User: Which surface of this Clostridium phage head closure protein does my 68-residue minibinder cover?

Target: MTNRFKIKSSDLKQIISIERLSSNRNDDGILVERYNEILNVRARVVNIDGNESNNNQVIQNKVKIEFYIRFNPLVEIKDSDRINFKNNYFNITYIDNLDNRNRWLKIKGVKIE

Starting binder: MSEEELERLREEILDELQKAIDILEKLLGSSKSPEGERLRRIYYAAIVLENQRRMEEVRRRKREARRQ

Here is the predicted structure of the unmutated complex.
């Protein structure tokens, strides 16, 4: 089915920020690390079930969310970045450029407790 | 027209540009024609400019929050 996975702007109902850790020197010359917003974008936000691994490691039932945003050719999102959604922070576990078409990114996040 | 309505309209325009690029890819077997390349440049430029606008608004709101 050619239209099974189709995202439209009307699906982008939430706003998220993507944040990157950076280091700056303050007025005293001391290196201070801080998360800074690198993107603030509309997103489709899809909750996915928490999962438990039964393969020799217990993984707690963590809140996992898939975020869909438009591809931006000037900003490469890295899995070391974090997402701020409604004042909750998520570690990025996976970034998928859907069909390598440079249209949409799917980003999997796990809530930071 | 509110800022939210303008933003939604800009997002809808991006949808239409994406559709046009996809149609060209189907009809021509490639979007590497000069027209297709121009459409892609406009599409990506619109995305970049919209993100710059949003980031400036975020910075403006932070400056306002600091003024006490």
């Amino acid at each position: 089915m050619t239209n099974r996975f189709k995202i439209k702007s009307s699906d982008l109902k939430q706003i998220i920020s993507i944040e990157r850790l950076s280091s700056n020197r303050n007025d005293d010359g001391i290196l201070v690390e801080r998360y800074n917003e690198i993107l603030n974008v509309r997103a489709r936000v899809v909750n996915i079930d928490g999962n438990e691994s039964n393969n020799n490691q217990v993984i707690q039932n963590k809140v996992k969310i898939e975020f869909y945003i438009r591809f931006n050719p000037l900003v490469e999102i890295k899995d070391s970045d974090r997402i701020n959604f409604k004042n909750n922070y998520f570690n990025i576990t996976y970034i998928d450029n859907l069909d390598n078409r440079n249209r949409w990114l799917k980003i999997k996040g796990v809530k930071i407790e | 027209m509110s800022e939210e309505e303008l933003e939604r309209l800009r997002e809808e325009i991006l949808d239409e540009l994406q559709k046009a690029i996809d149609i060209l890819e189907k009809l021509l077997g490639s979007s590497k024609s000069p027209e297709g390349e121009r459409l892609r440049r406009i599409y990506y430029a619109a995305i970049v400019l919209e993100n710059q606008r949003r980031m400036e608004e975020v910075r403006r709101r932070k400056r306002e929050a600091r003024r006490q």

Reply: It covers a strand running from Glu37 to Arg42, a patch from Arg70 to Leu74, Ser9, and a loop carrying Arg101 and Arg103. The binder's first helix sets acidic side chains against these arginines, while its second lies along the strand and against Phe71, Pro73 and Leu74. All structures and binding outcomes here are computed predictions, untested by experiment.

User: Call the best design at each point the parent. What happens with Glu11Leu, Tyr43Ala and Asn51Asp?

Reply: Binder Glu11 touches target Ser9 and forms a salt bridge and a backbone hydrogen bond with Arg70. Tyr43 rests against target Arg103, and Asn51 against Leu39. The mutant is predicted to bind far worse, with no reliable placement on the target. Losing the arginine contacts may be responsible, but the three mutations are not separated here.

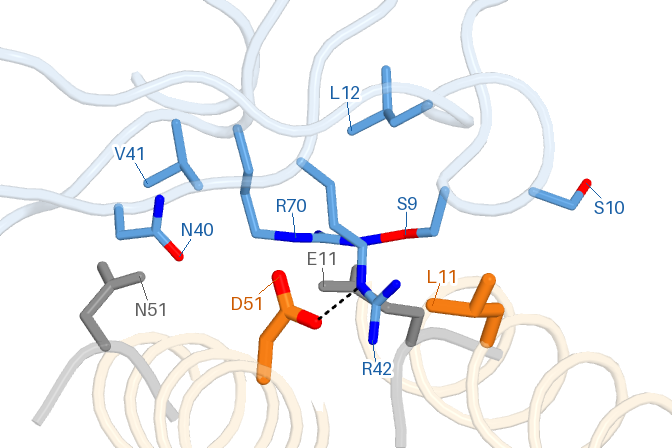
Glu11Leu and Asn51Asp near target Ser9, Asn40 and Arg70, with old side chains gray, new ones orange and target residues blue. These views use one predicted model apiece and draw its polar contacts as dashes; the text follows the consensus of the predictions, so the two can differ.

User: What about Glu7Arg, Asp22Ser and Glu25Lys?

Reply: Binder Glu7 pairs with target Arg42, while Asp22 and Glu25 both pair with Arg101 and Arg103. Replacing them is predicted to destabilize the complex severely. No dependable arrangement emerges, plausibly because acids disappear and positive charges arrive opposite arginines.

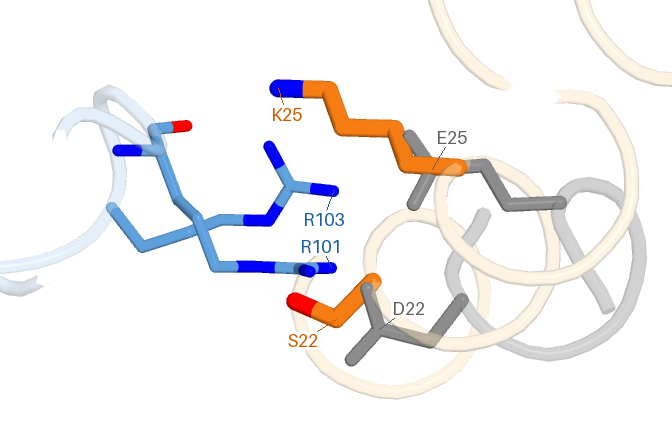
Asp22Ser and Glu25Lys, overlaid on the parent's pose beside target Arg101 and Arg103.

User: And Ile47Met alone?

Reply: Binder Ile47 sits against target Arg70 and Asn72. With methionine, the design is predicted to bind far worse, and its position becomes uncertain. This spot may suit a compact, branched side chain better than a long, flexible one.

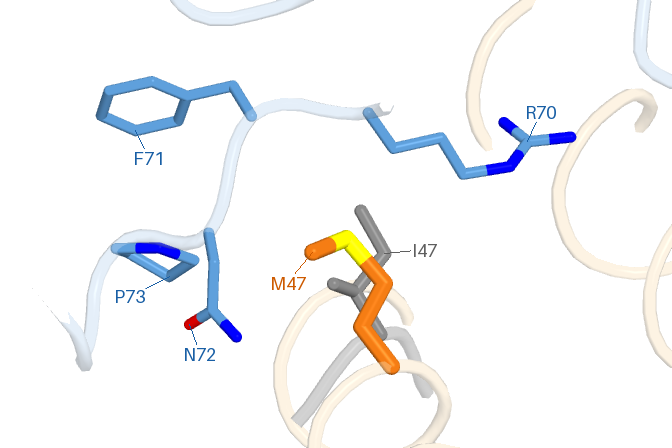
Ile47Met beside target Arg70, Phe71, Asn72 and Pro73.

User: What does Asn51Asp do by itself?

Reply: Asn51, on the binder's second helix, leans on target Leu39. This mutation is predicted to stabilize the complex, and the mutant becomes the parent. Aspartate keeps the Leu39 contact and adds a hydrogen bond to target Asn72, suggesting that a charged acceptor of about the same size suits the site. The earlier triple mutant's loss therefore probably traces to Glu11Leu, Tyr43Ala or both.

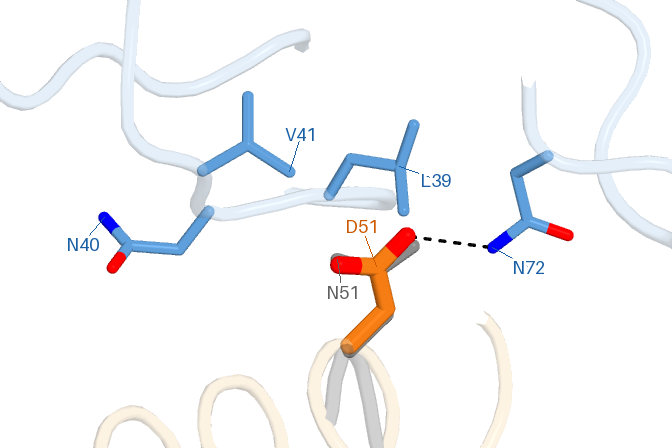
Asn51Asp among target Leu39, Asn40, Val41 and Asn72.

User: With Asp51 in place, how do Glu12His, Asp15Tyr and Ile21Asp fare?

Reply: Binder Asp15 hydrogen-bonds to target Ser9 and forms a salt bridge with Arg70. Glu12 only grazes Ser9, as Ile21 does target Arg103. Predicted binding is far worse, with no convincing docked structure. I suspect the bulky tyrosine, which removes a well-connected acid, though its effect is not isolated.

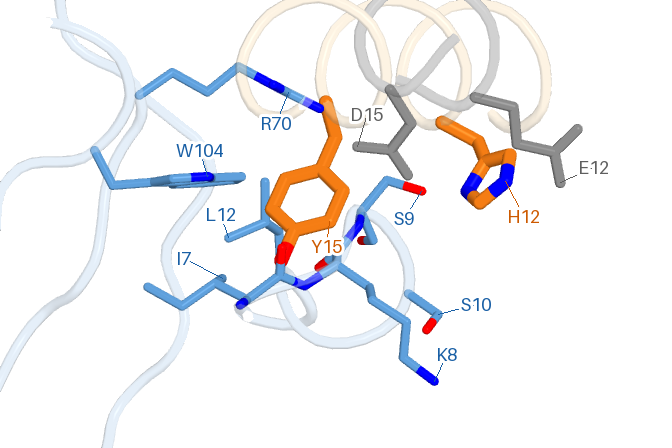
Asp15Tyr and Glu12His, superimposed on the parent's pose near target Lys8, Ser9 and Arg70.

User: What about Glu12Ala, Glu25Lys and Val48Leu?

Reply: Binder Glu12 brushes target Ser9, Glu25 pairs with Arg101 and Arg103, and Val48 nestles against Pro73 and Leu74. This combination is predicted to bind far worse. Ala12 and Leu48 keep the same neighbors, but Lys25 has no lasting partner. Binder Gln18 also loses a hydrogen bond to target Trp104, and Tyr43 and Tyr44 lose contacts with target Arg103. Repulsion of the lysine or crowding by leucine could be shifting the binder.

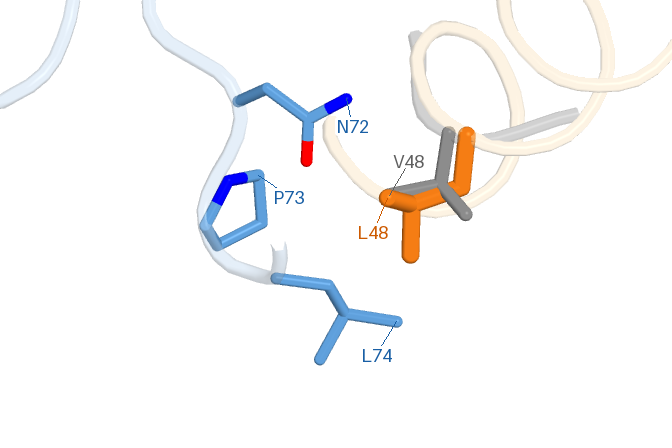
Val48Leu against target Asn72, Pro73 and Leu74.

User: How does Gly29Asp turn out?

Reply: Gly29 lies in the loop between the binder's helices, without a persistent target contact. The mutation is predicted to destabilize the complex greatly, leaving no trustworthy pose. Contacts do not explain this; perhaps the turn needs a backbone shape that glycine adopts easily.

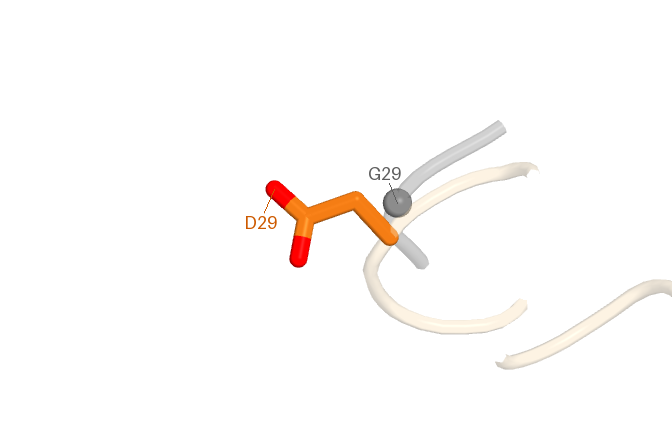
Gly29Asp on the parent's pose, with no target residue near enough to draw.

User: And Leu14Glu, Asp22Gly and Arg66Ala?

Reply: Binder Leu14 lies against target Arg70, Asp22 pairs with Arg101 and Arg103, and Arg66 sits near the similarly charged target Arg34. The mutant is predicted to bind far worse and cannot be placed with confidence. Lost nonpolar packing, lost salt bridges or a helix loosened by glycine could outweigh any relief from repulsion.

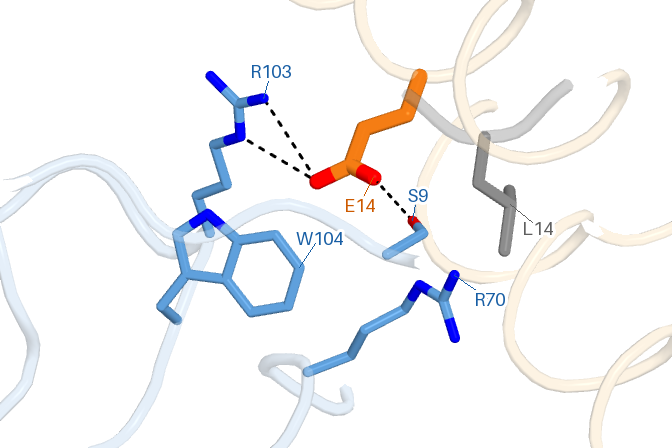
Leu14Glu near target Ser9, Arg70, Arg103 and Trp104.

User: What does Asp51Glu do?

Reply: Binder Asp51 touches target Leu39 and hydrogen-bonds to Asn72. The glutamate version is predicted to bind worse, although it retains both interactions and also reaches target Val41. Since the charge is unchanged, the longer side chain probably fits less comfortably.

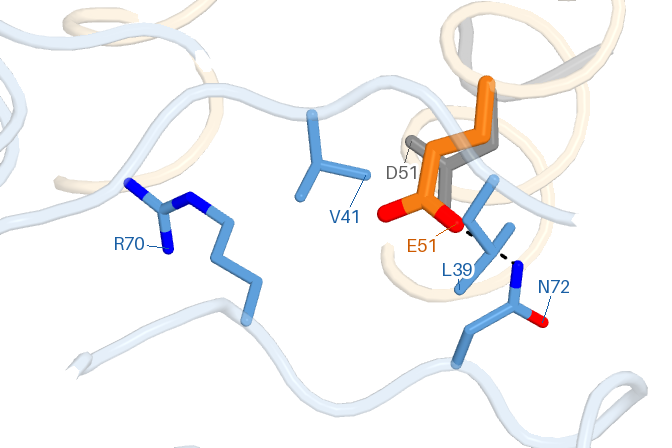
Asp51Glu among target Leu39, Val41, Arg70 and Asn72.

User: How about Gln18Ala, Glu25Ile and Tyr43Lys?

Reply: All three original binder residues contact target Arg103; Gln18 also hydrogen-bonds to Trp104, and Glu25 pairs with Arg101. Together the mutations are predicted to destabilize the complex sharply, and no clear binding mode remains. One possible cause is the positive lysine replacing an aromatic ring beside Arg103.

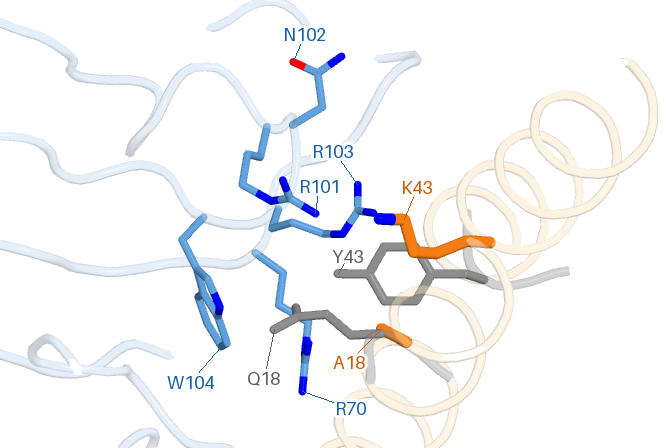
Gln18Ala and Tyr43Lys, laid over the parent's pose near target Arg70, Arg103 and Trp104.

User: What happens with Glu4Tyr, Glu12Arg and Glu25Thr?

Reply: Binder Glu4 and Glu12 only skim target Arg42 and Ser9, respectively, while Glu25 pairs with Arg101 and Arg103. The mutant is predicted to bind about as well, so the parent stays. Tyr4 and Arg12 remain peripheral, and Thr25 has no regular partner. The hydrogen bonds from binder Gln18 to Trp104 and binder Tyr44 to Arg103 also vanish. Those bonds and the Glu25 salt bridges thus seem dispensable, so their loss alone is unlikely to explain earlier setbacks.

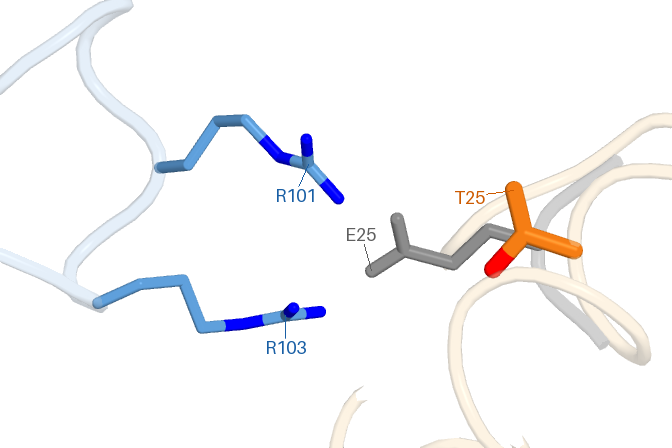
Glu25Thr beside target Arg101 and Arg103.

User: And Asp51Ala?

Reply: The binder's aspartate contacts target Leu39 and Asn72. With alanine, predicted binding is far worse, and the complex has no well-defined geometry. A methyl group cannot hydrogen-bond to Asn72 and fills less space, either of which may matter.

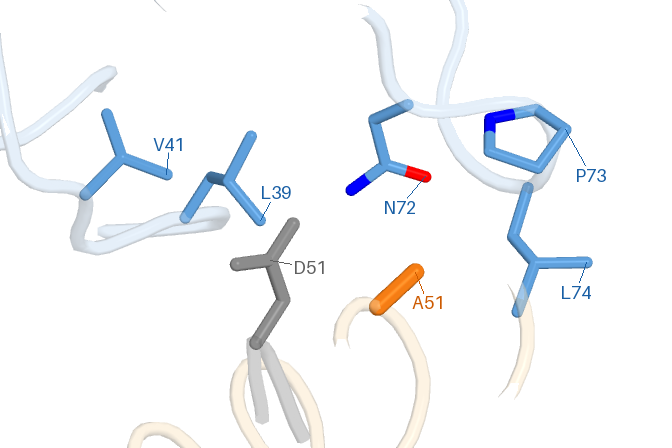
Asp51Ala near target Leu39, Val41, Asn72 and Leu74.

User: What about Glu7Ala, Glu11Ala and Met55Glu?

Reply: Binder Glu7 and Glu11 form salt bridges with target Arg42 and Arg70, respectively, and Met55 lies across Glu37, Ile38 and Leu39. The set is predicted to destabilize the complex heavily, with no credible docking. It removes salt bridges and puts an acid near target Glu37, and both could contribute.

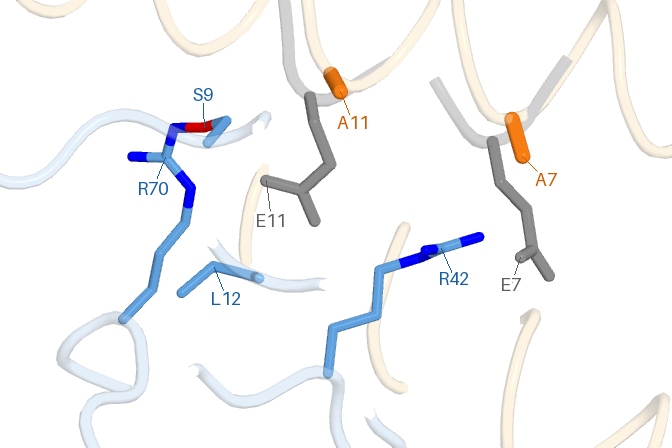
Glu11Ala and Glu7Ala near target Ser9, Arg42 and Arg70.

User: How does Asp51His compare with the parent?

Reply: Binder Asp51, again, rests on target Leu39 and bonds to Asn72. The histidine mutant is predicted to bind far worse. It still touches Leu39, but the Asn72 bond is gone, as are hydrogen bonds from binder Gln18 to Trp104 and binder Tyr44 to Asn102 and Arg103. Alongside asparagine, glutamate and alanine, this suggests that the position needs both short reach and negative charge.

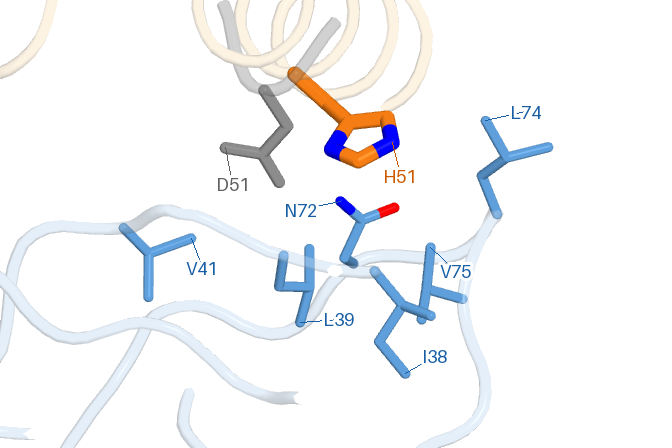
Asp51His among target Leu39, Val41, Asn72 and Leu74.

User: What do Glu7Ser, Gln18Gly and Ile47Val do?

Reply: Binder Glu7 pairs with target Arg42, Gln18 contacts Arg103 and Trp104, and Ile47 sits against Arg70 and Asn72. This mutant is predicted to bind better and becomes the parent. Ser7 hydrogen-bonds to Arg42, the Gly18 backbone bonds to Arg103, and Val47 keeps isoleucine's partners. Binder Tyr44 now rests against target Asn102 but gives up its hydrogen bonds to that loop, and binder Glu25 loses its bridge to Arg103. Smaller side chains may let the helices settle more comfortably, though no single mutation can take the credit.

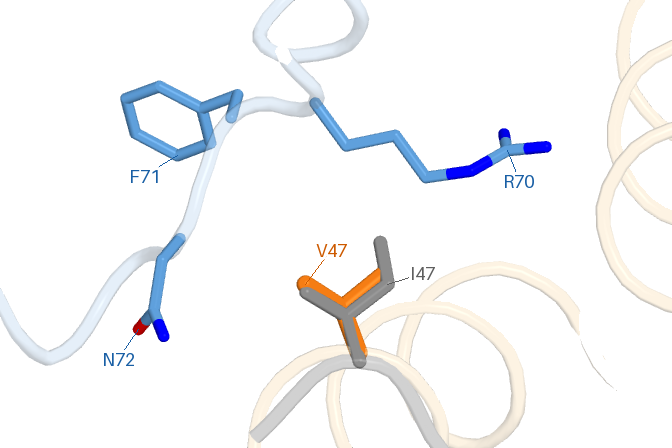
Ile47Val beside target Arg70, Phe71 and Asn72.

User: On that parent, what about Ile21Ala, Arg54Gln and Lys62Arg?

Reply: Binder Ile21 grazes target Arg103, Arg54 touches and hydrogen-bonds to Asn40 near Arg42, and Lys62 has no consistent partner. The mutations are predicted to destabilize the complex substantially. Ala21 loses contact and Gln54 only brushes the target. Binder Arg62 gains a salt bridge to Glu37 and binder Tyr44 a hydrogen bond to Asn102, but Asp22 loses its bridge to target Arg101. The lost hold on Asn40 may be part of the cost.

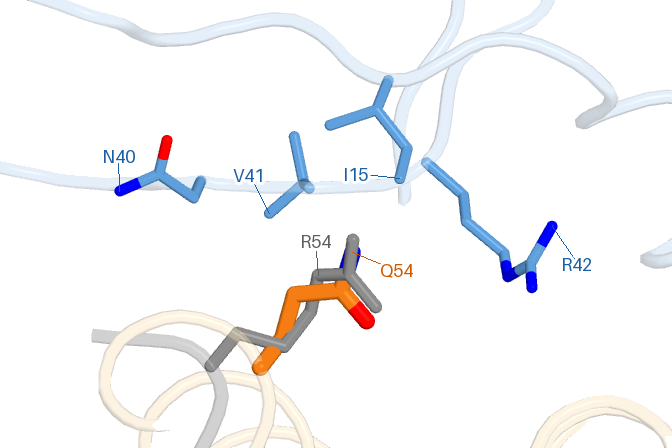
Arg54Gln near target Ile15, Asn40, Val41 and Arg42.

User: And Arg54Val alone?

Reply: Binder Arg54 bonds to target Asn40 while lying near the positive Arg42. With valine, the design is predicted to bind worse. Val54 touches target Ile15 and Asn40 without that hydrogen bond. Binder Glu50 replaces Glu4 in pairing with Arg42, Met55 loses target Glu37, and Tyr44 regains a bond to the backbone of target Asn102. Arginine's reach and hydrogen bonding seem worth the nearby like charge.

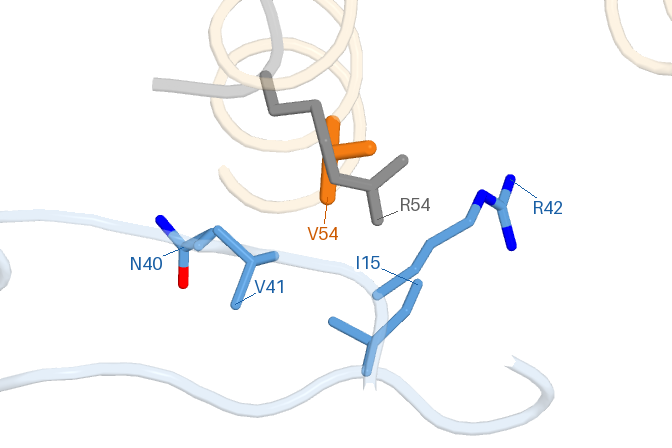
Arg54Val beside target Ile15, Asn40, Val41 and Arg42.

User: What happens with Glu11Trp, Tyr43Gln and Arg54Met?

Reply: Binder Glu11 touches target Arg42 and pairs with Arg70, Tyr43 bonds to Arg70 and rests on Arg103, and Arg54 holds Asn40. The mutant is predicted to bind far worse, with its placement unresolved. Disturbing the partners of Arg70 and Asn40 together is a likely cause, and tryptophan may add crowding.

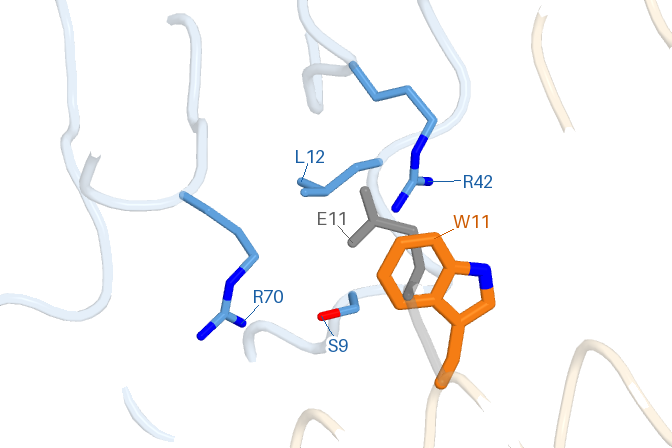
Glu11Trp near target Ser9, Leu12, Arg42 and Arg70.

User: Which design comes out best overall?

Reply: The one carrying Glu7Ser, Gln18Gly, Ile47Val and Asn51Asp. It is predicted to bind far better than the starting design, and its interface is modelled with confidence.

Its sequence: MSEEELSRLREEILDELGKAIDILEKLLGSSKSPEGERLRRIYYAAVVLEDQRRMEEVRRRKREARRQ

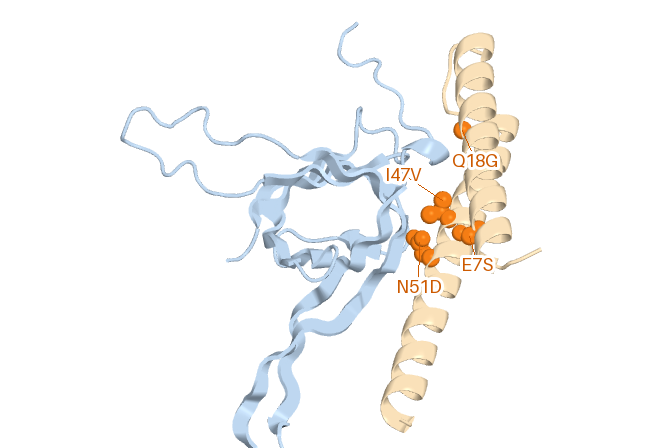
The whole final complex, with the target pale blue, the binder pale orange and side chains that differ from the start as orange spheres.

User: So what does this target want from a binder?

Reply: On the first helix, the predictions favor acids facing the target's basic residues: Glu11 and Asp15 at Arg70, with Asp15 also bonding to Ser9, and Asp22 at Lys6, Arg101 and Arg103. Binder Leu14 and Tyr43 supply packing against Arg70 and Arg103. Support for these positions comes from contacts and combined mutations, so their individual weights are uncertain. Binder positions 4, 12 and 25 appear more tolerant.

On the second helix, they favor a short acid at 51 for target Asn72, a compact branched residue at 47, and arginine at 54 for target Asn40. Binder Tyr44 and Val48 cover the target's nonpolar patch around Pro73, while Met55 and Val58 lie along its strand. Ser7, Gly18 and Val47 are favored as a set.

The predictions argue against methionine at 47, glutamate, alanine or histidine at 51, valine at 54, and aspartate in place of the loop's Gly29. They also disfavor combinations that strip the central acids or set new positive charges against the target's arginines.